Interviewer: The target is a helix-turn-helix domain-containing protein from Lentzea.

Target sequence: MSTGGRNQLGTDLDELRLLAGLSYRELARRTGCARSTLHDALTGRRFPRLDTVLAIARACGGDITRWRLRWVAACRRSGAAHGRDDVDQTQLTGVV

Starting nanobody: EVQLVESGGGLVQAGGSLRLSCAASGRSDSKIVTGWFRQAPGKERTFVARINWEDGNTYYADSVKGRFTISRDNAKNTVYLQMNSLKPEDTAIYYCAALVLRNSDSIAMYWGQGTQVTVSS

Backbone model:
Amino acid sequence: MSTGGRNQLGTDLDELRLLAGLSYRELARRTGCARSTLHDALTGRRFPRLDTVLAIARACGGDITRWRLRWVAACRRSGAAHGRDDVDQTQLTGVV
Amino acid sequence: EVQLVESGGGLVQAGGSLRLSCAASGRSDSKIVTGWFRQAPGKERTFVARINWEDGNTYYADSVKGRFTISRDNAKNTVYLQMNSLKPEDTAIYYCAALVLRNSDSIAMYWGQGTQVTVSS
């Protein structure tokens, strides 16, 4: 699901973290990422780097290959220069 | 694979109660966590509650503590969300989500289609 000014990839990762029961503190410890980096990524305010996404997914026990594919797909959507209709507000589900 | 089917949504008066169900089917002997998220119109999907399959530990969002209870029935492979003292702000589509350990090394996350809960004043 997309909302104004937020990317779905980050919010999907945060849902994984919440369901896995990891605090931001524990996630920072496991990933080596600064809390600010995690906050930016997981709130969907900034499109995260691939290495950040994979570090978070790995810490949560998620499938790295599938998160890489999701990153690629999200990157293509964020790179659309013109309002292409194949990217909409419909939730993205059924992965990893 | 795993399929999740939600049920129990509907229209209810403020102060009332509903019980949501999330039935899981498919290969499920490695379920780790099942939980609920909700999405109000025009808002982002937010966490509600989760239950750890192995030890039964529960965690709740602050907005629902004391009013909502998550539980499971291992025999039916089903997780419930008992929602009491419902308020209009609880109106949302409620989604079930589960973490399942697949083939030993990775966790897969599955989502249901959602069930509408509407609380009228």

The structures and binding effects here are model predictions, so experiments might show something different.

What does L99->Y/M109->L in the binder do?

Designer: It ranks far worse than the start. Binder L99 lies against target L16, L19 and A20, and binder M109 against target E15, L16 and L19. The variant has no reliable placement, and neither substitution can be blamed alone.

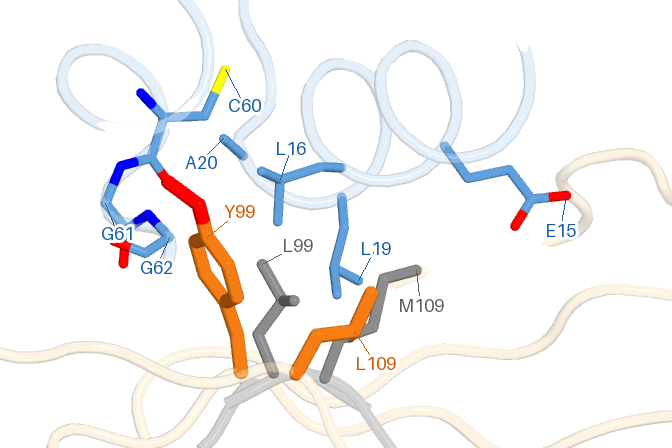
L99->Y/M109->L near target E15, L16, L19 and A20, with old side chains gray, new ones orange and target residues blue. Here and below, any dashes link polar atoms that lie close in one sampled model; some don't hold up in repeat predictions, and the text doesn't count them.

Interviewer: And M109->V by itself?

Designer: It is predicted to impair binding severely. No convincing complex emerges. Short, branched valine probably cannot reach across target E15, L16 and L19 as flexible methionine does.

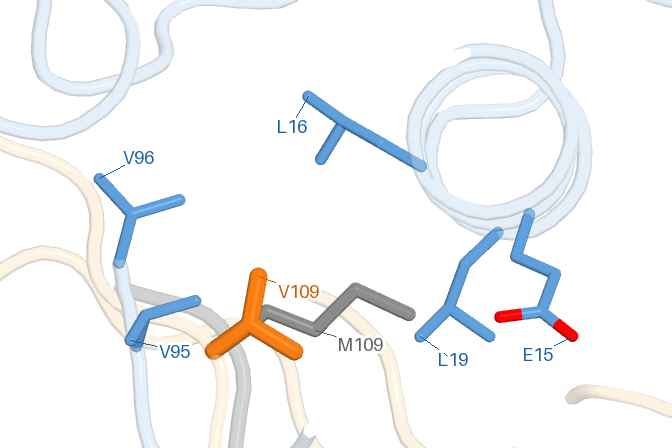
M109->V overlaid on the earlier pose, near target E15, L16 and L19.

Interviewer: How about G35->E/L99->I?

Designer: That pair is far inferior by the score. Binder G35 grazes target L19, so glutamate may crowd a charge against it, while isoleucine reshapes the contact at binder position 99. Without a dependable pose, both ideas are tentative.

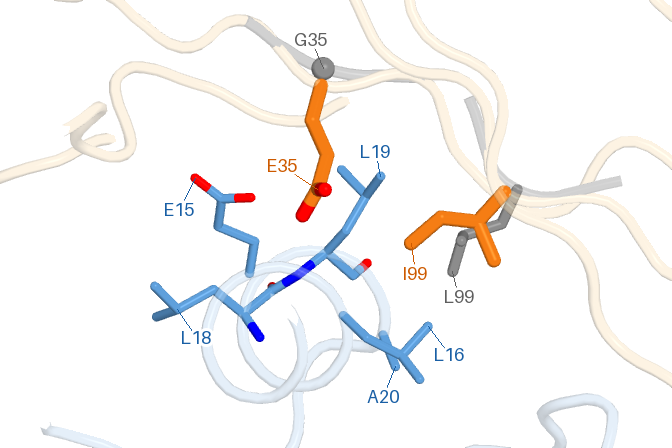
G35->E/L99->I overlaid on the earlier pose, near target L16, L19 and A20.

Interviewer: What happens with A98->F/S106->N?

Designer: The modelled interface deteriorates sharply. Originally, binder A98 brushes target L19 and binder S106 rests on target D63; afterwards the docking is uncertain. Phenylalanine may be too bulky, though asparagine could contribute.

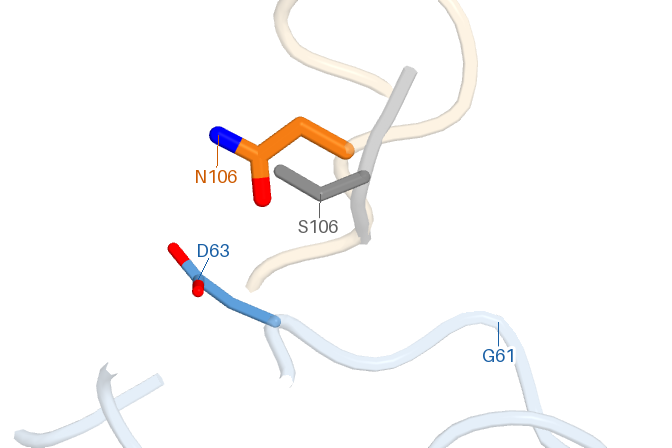
S106->N overlaid on the earlier pose, near target G61 and D63.

Interviewer: What does L99->R give?

Designer: It is predicted to be strongly deleterious. No trustworthy pose remains, plausibly because target L16, L19 and A20 form a nonpolar patch that suits leucine and offers nothing to offset arginine's charge. The starting design is still the parent.

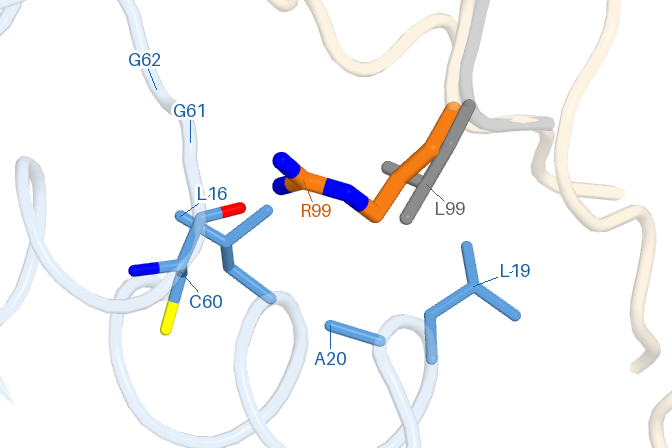
L99->R overlaid on the earlier pose, near target L16, L19 and A20.

Interviewer: And A108->D?

Designer: It ranks better and becomes the parent. Binder A108, in the CDR3 loop, has no lasting contact, whereas aspartate forms a salt bridge with target R66. That attraction apparently outweighs sitting near the negative charge of target D63.

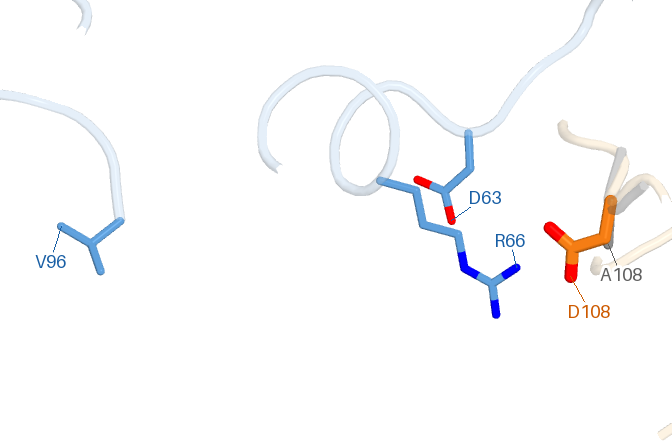
A108->D with target D63 and R66.

Interviewer: On that parent, how does R50->N/D108->Y fare?

Designer: It ranks far worse. Binder R50, in CDR2, hydrogen-bonds to the backbone of target L18 and leans on target L19. Asparagine may fall short of them, and tyrosine cannot keep the salt bridge to target R66. The variant cannot be placed with confidence.

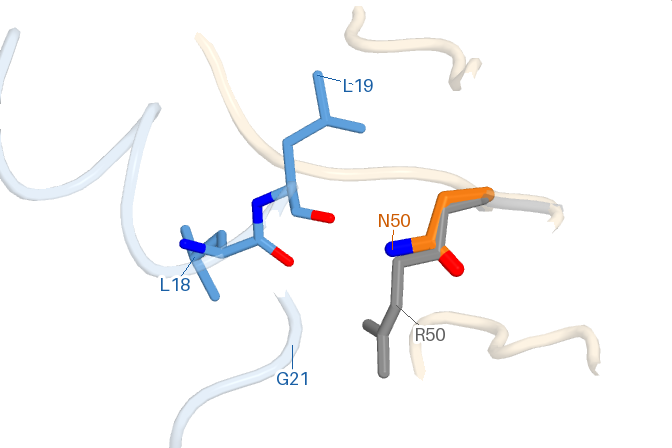
R50->N overlaid on the earlier pose, near target L18, L19 and G21.

Interviewer: What about V33->P/G35->P, in CDR1?

Designer: The modelled interface deteriorates greatly. The binder sits differently: its position 33 leaves target L19 and only skims target G61, while its P35 now presses on target L19. Prolines restrict the backbone and may distort this stretch.

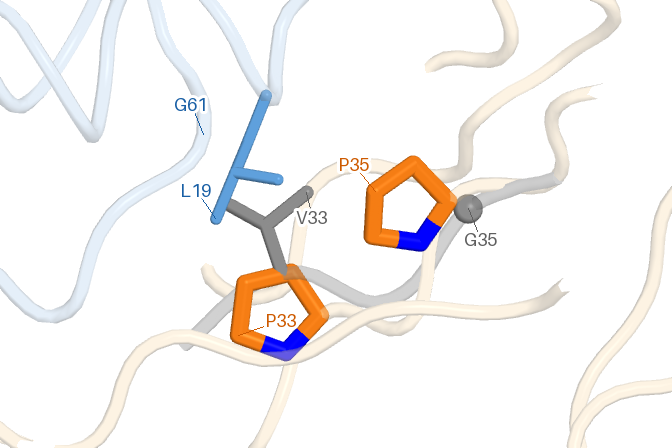
V33->P/G35->P near target L19 and G61, with the old binder overlaid on the new pose.

Interviewer: How does the round with V33->A/D105->N go?

Designer: It is superior by the score, and both substitutions carry forward. Alanine touches target L19 more lightly than valine, and binder position 105 loses its faint contact with target G61. These contacts do not explain the gain.

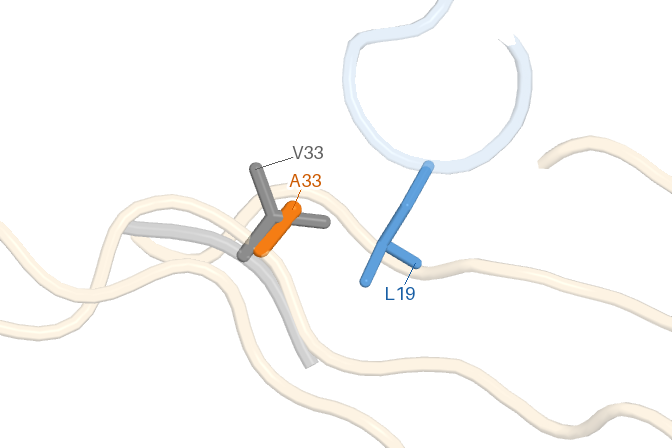
V33->A beside target L19.

Interviewer: And N103->T/I107->L?

Designer: That is predicted to be about neutral, so the parent stays. Neither residue at binder position 103 engages the target steadily. Leucine, like isoleucine, rests on target G61 and keeps their backbone hydrogen bond. Binder D108 is no longer close to target D63, without evident benefit.

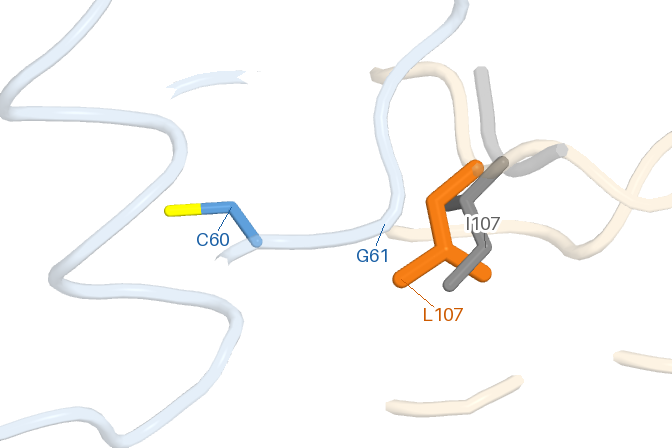
I107->L with target C60 and G61.

Interviewer: What comes of A97->Q?

Designer: It is predicted to impair binding greatly. Binder A97 only just reaches target L19, and glutamine leaves no credible complex. There may be too little room for a longer, polar side chain.

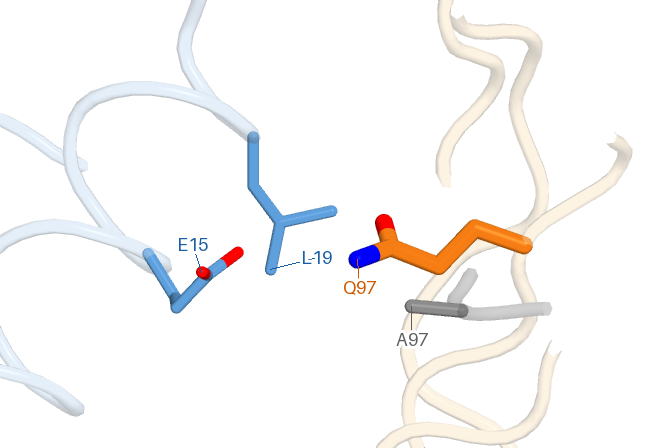
A97->Q with target E15 and L19.

Interviewer: How about A33->W/S106->I?

Designer: This variant is far inferior by the score. In the parent, binder A33 grazes target L19 and binder S106 skims the target's G61 to D63 loop. Larger side chains may crowd either spot, but the placement is too uncertain to tell.

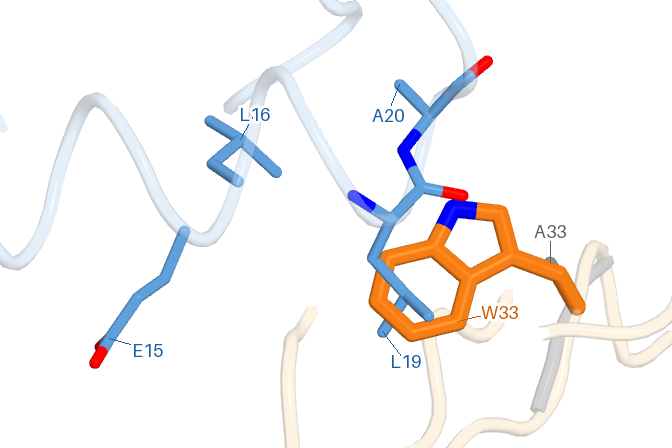
A33->W overlaid on the earlier pose, near target E15, L16, L19 and A20.

Interviewer: What does R102->I/I107->G do?

Designer: The modelled interface improves, giving a new parent. Binder R102 sits near the like charge of target R66, whereas isoleucine lies against target R66 and D63. Binder G107 gives up packing on target G61 but keeps that backbone hydrogen bond and adds another to the backbone of target D63.

Elsewhere, binder N103 gains a hydrogen bond to target D63, binder R50 bonds to the backbone of target L19, and binder A33 settles against that leucine. Relieving repulsion and letting the loop approach may both help, but their shares cannot be separated.

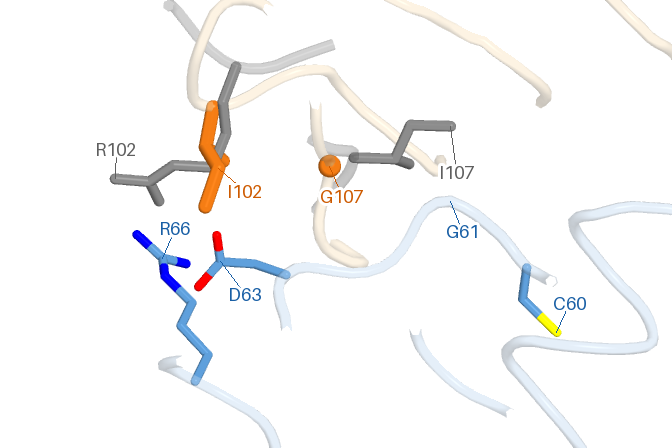
R102->I/I107->G with target G61, D63 and R66.

Interviewer: And S106->Y/D108->Y?

Designer: It ranks far worse. Binder Y106 lies on target G62 and D63 without serine's hydrogen bond. Binder Y108 hydrogen-bonds to target R66, but aspartate's salt bridges to target R66 and R70 disappear. Binder I102 and N103 also lose their contacts, suggesting that the rings unsettle the loop.

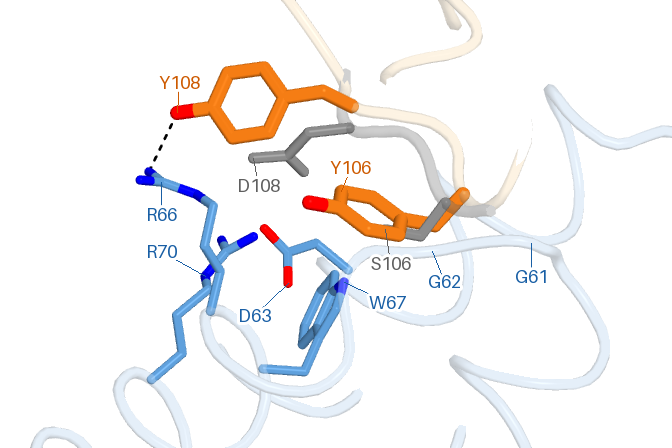
S106->Y/D108->Y with target G62, D63, R66 and R70.

Interviewer: What happens with R50->M/D108->Q?

Designer: The pair is predicted to be highly deleterious. No reliable pose is found. Methionine cannot reproduce arginine's hydrogen bond to the backbone of target L19, and neutral glutamine cannot form salt bridges with target R66 and R70. Either loss could matter.

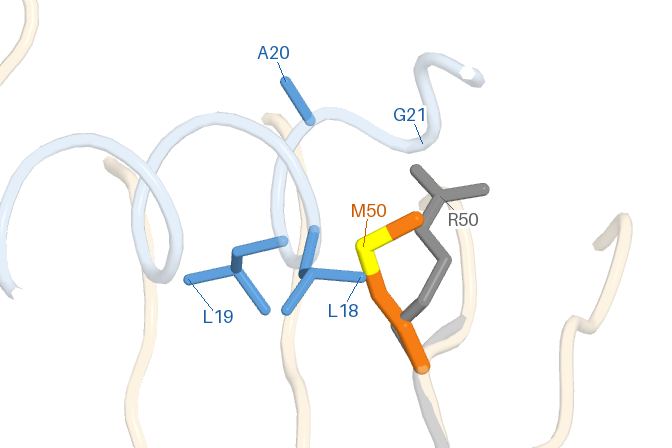
R50->M overlaid on the earlier pose, near target L18, L19 and G21.

Interviewer: How does A33->I/M109->T fare?

Designer: The modelled interface deteriorates markedly. Binder I33 still meets target L19, but binder T109 loses target E15 and hardly reaches target L16 and L19. The contacts of binder I102 and N103 vanish too. Lost reach would fit the earlier valine result, although isoleucine may share the blame.

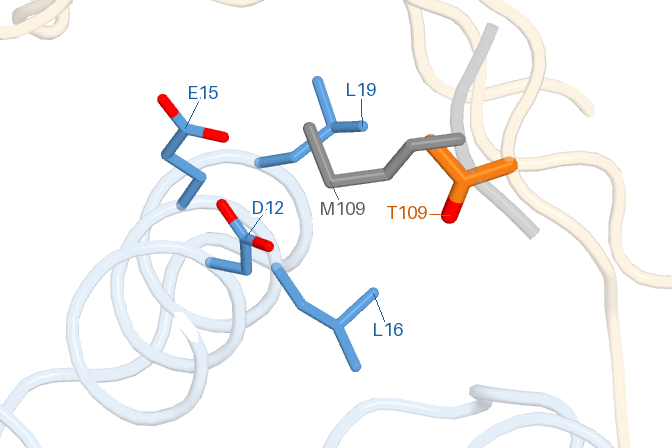
M109->T with target E15, L16 and L19.

Interviewer: Which design comes out best overall?

Designer: The one carrying V33->A/R102->I/D105->N/I107->G/A108->D. It ranks far better than the start, and its interface is predicted with confidence.

Final sequence: EVQLVESGGGLVQAGGSLRLSCAASGRSDSKIATGWFRQAPGKERTFVARINWEDGNTYYADSVKGRFTISRDNAKNTVYLQMNSLKPEDTAIYYCAALVLINSNSGDMYWGQGTQVTVSS

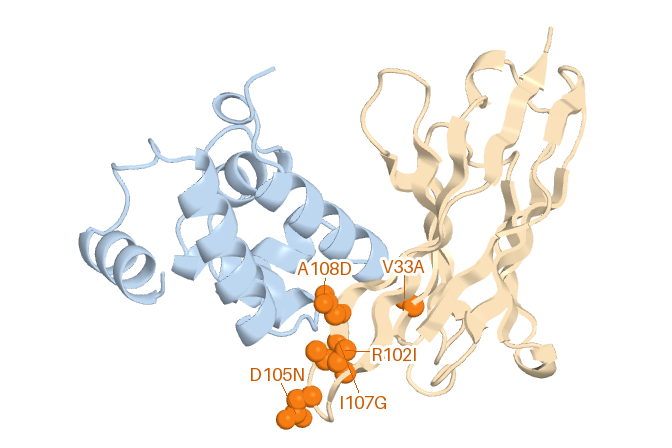
The final complex, with the target pale blue, the binder pale orange and side chains that differ from the start as orange spheres.

Interviewer: What does this target want from a binder?

Designer: The predictions favor nonpolar cover for the target helix bearing L16, L19 and A20, supplied by binder L99 and the long M109, with small residues nearby at binder positions 33, 35, 97 and 98. Binder R50 bonds to that helix's backbone. From the binder's framework, F37, F47 and W111 cover target E15 and L18, while binder R45 pairs with target E15, although no round varies them.

Around target G61, D63, R66 and R70, they favor a close-fitting CDR3: the binder's acidic D108 for the arginines, uncharged I102, small polar N103 and S106 for hydrogen bonds, and G107 for backbone pairing. Of these, only D108 shows its benefit in isolation.

They disfavor arginine at binder position 99, a short side chain at 109 and glutamine at 97. Judging from paired substitutions only, they also disfavor prolines in CDR1, bulky residues at binder positions 33 and 106, and giving up binder R50 or D108.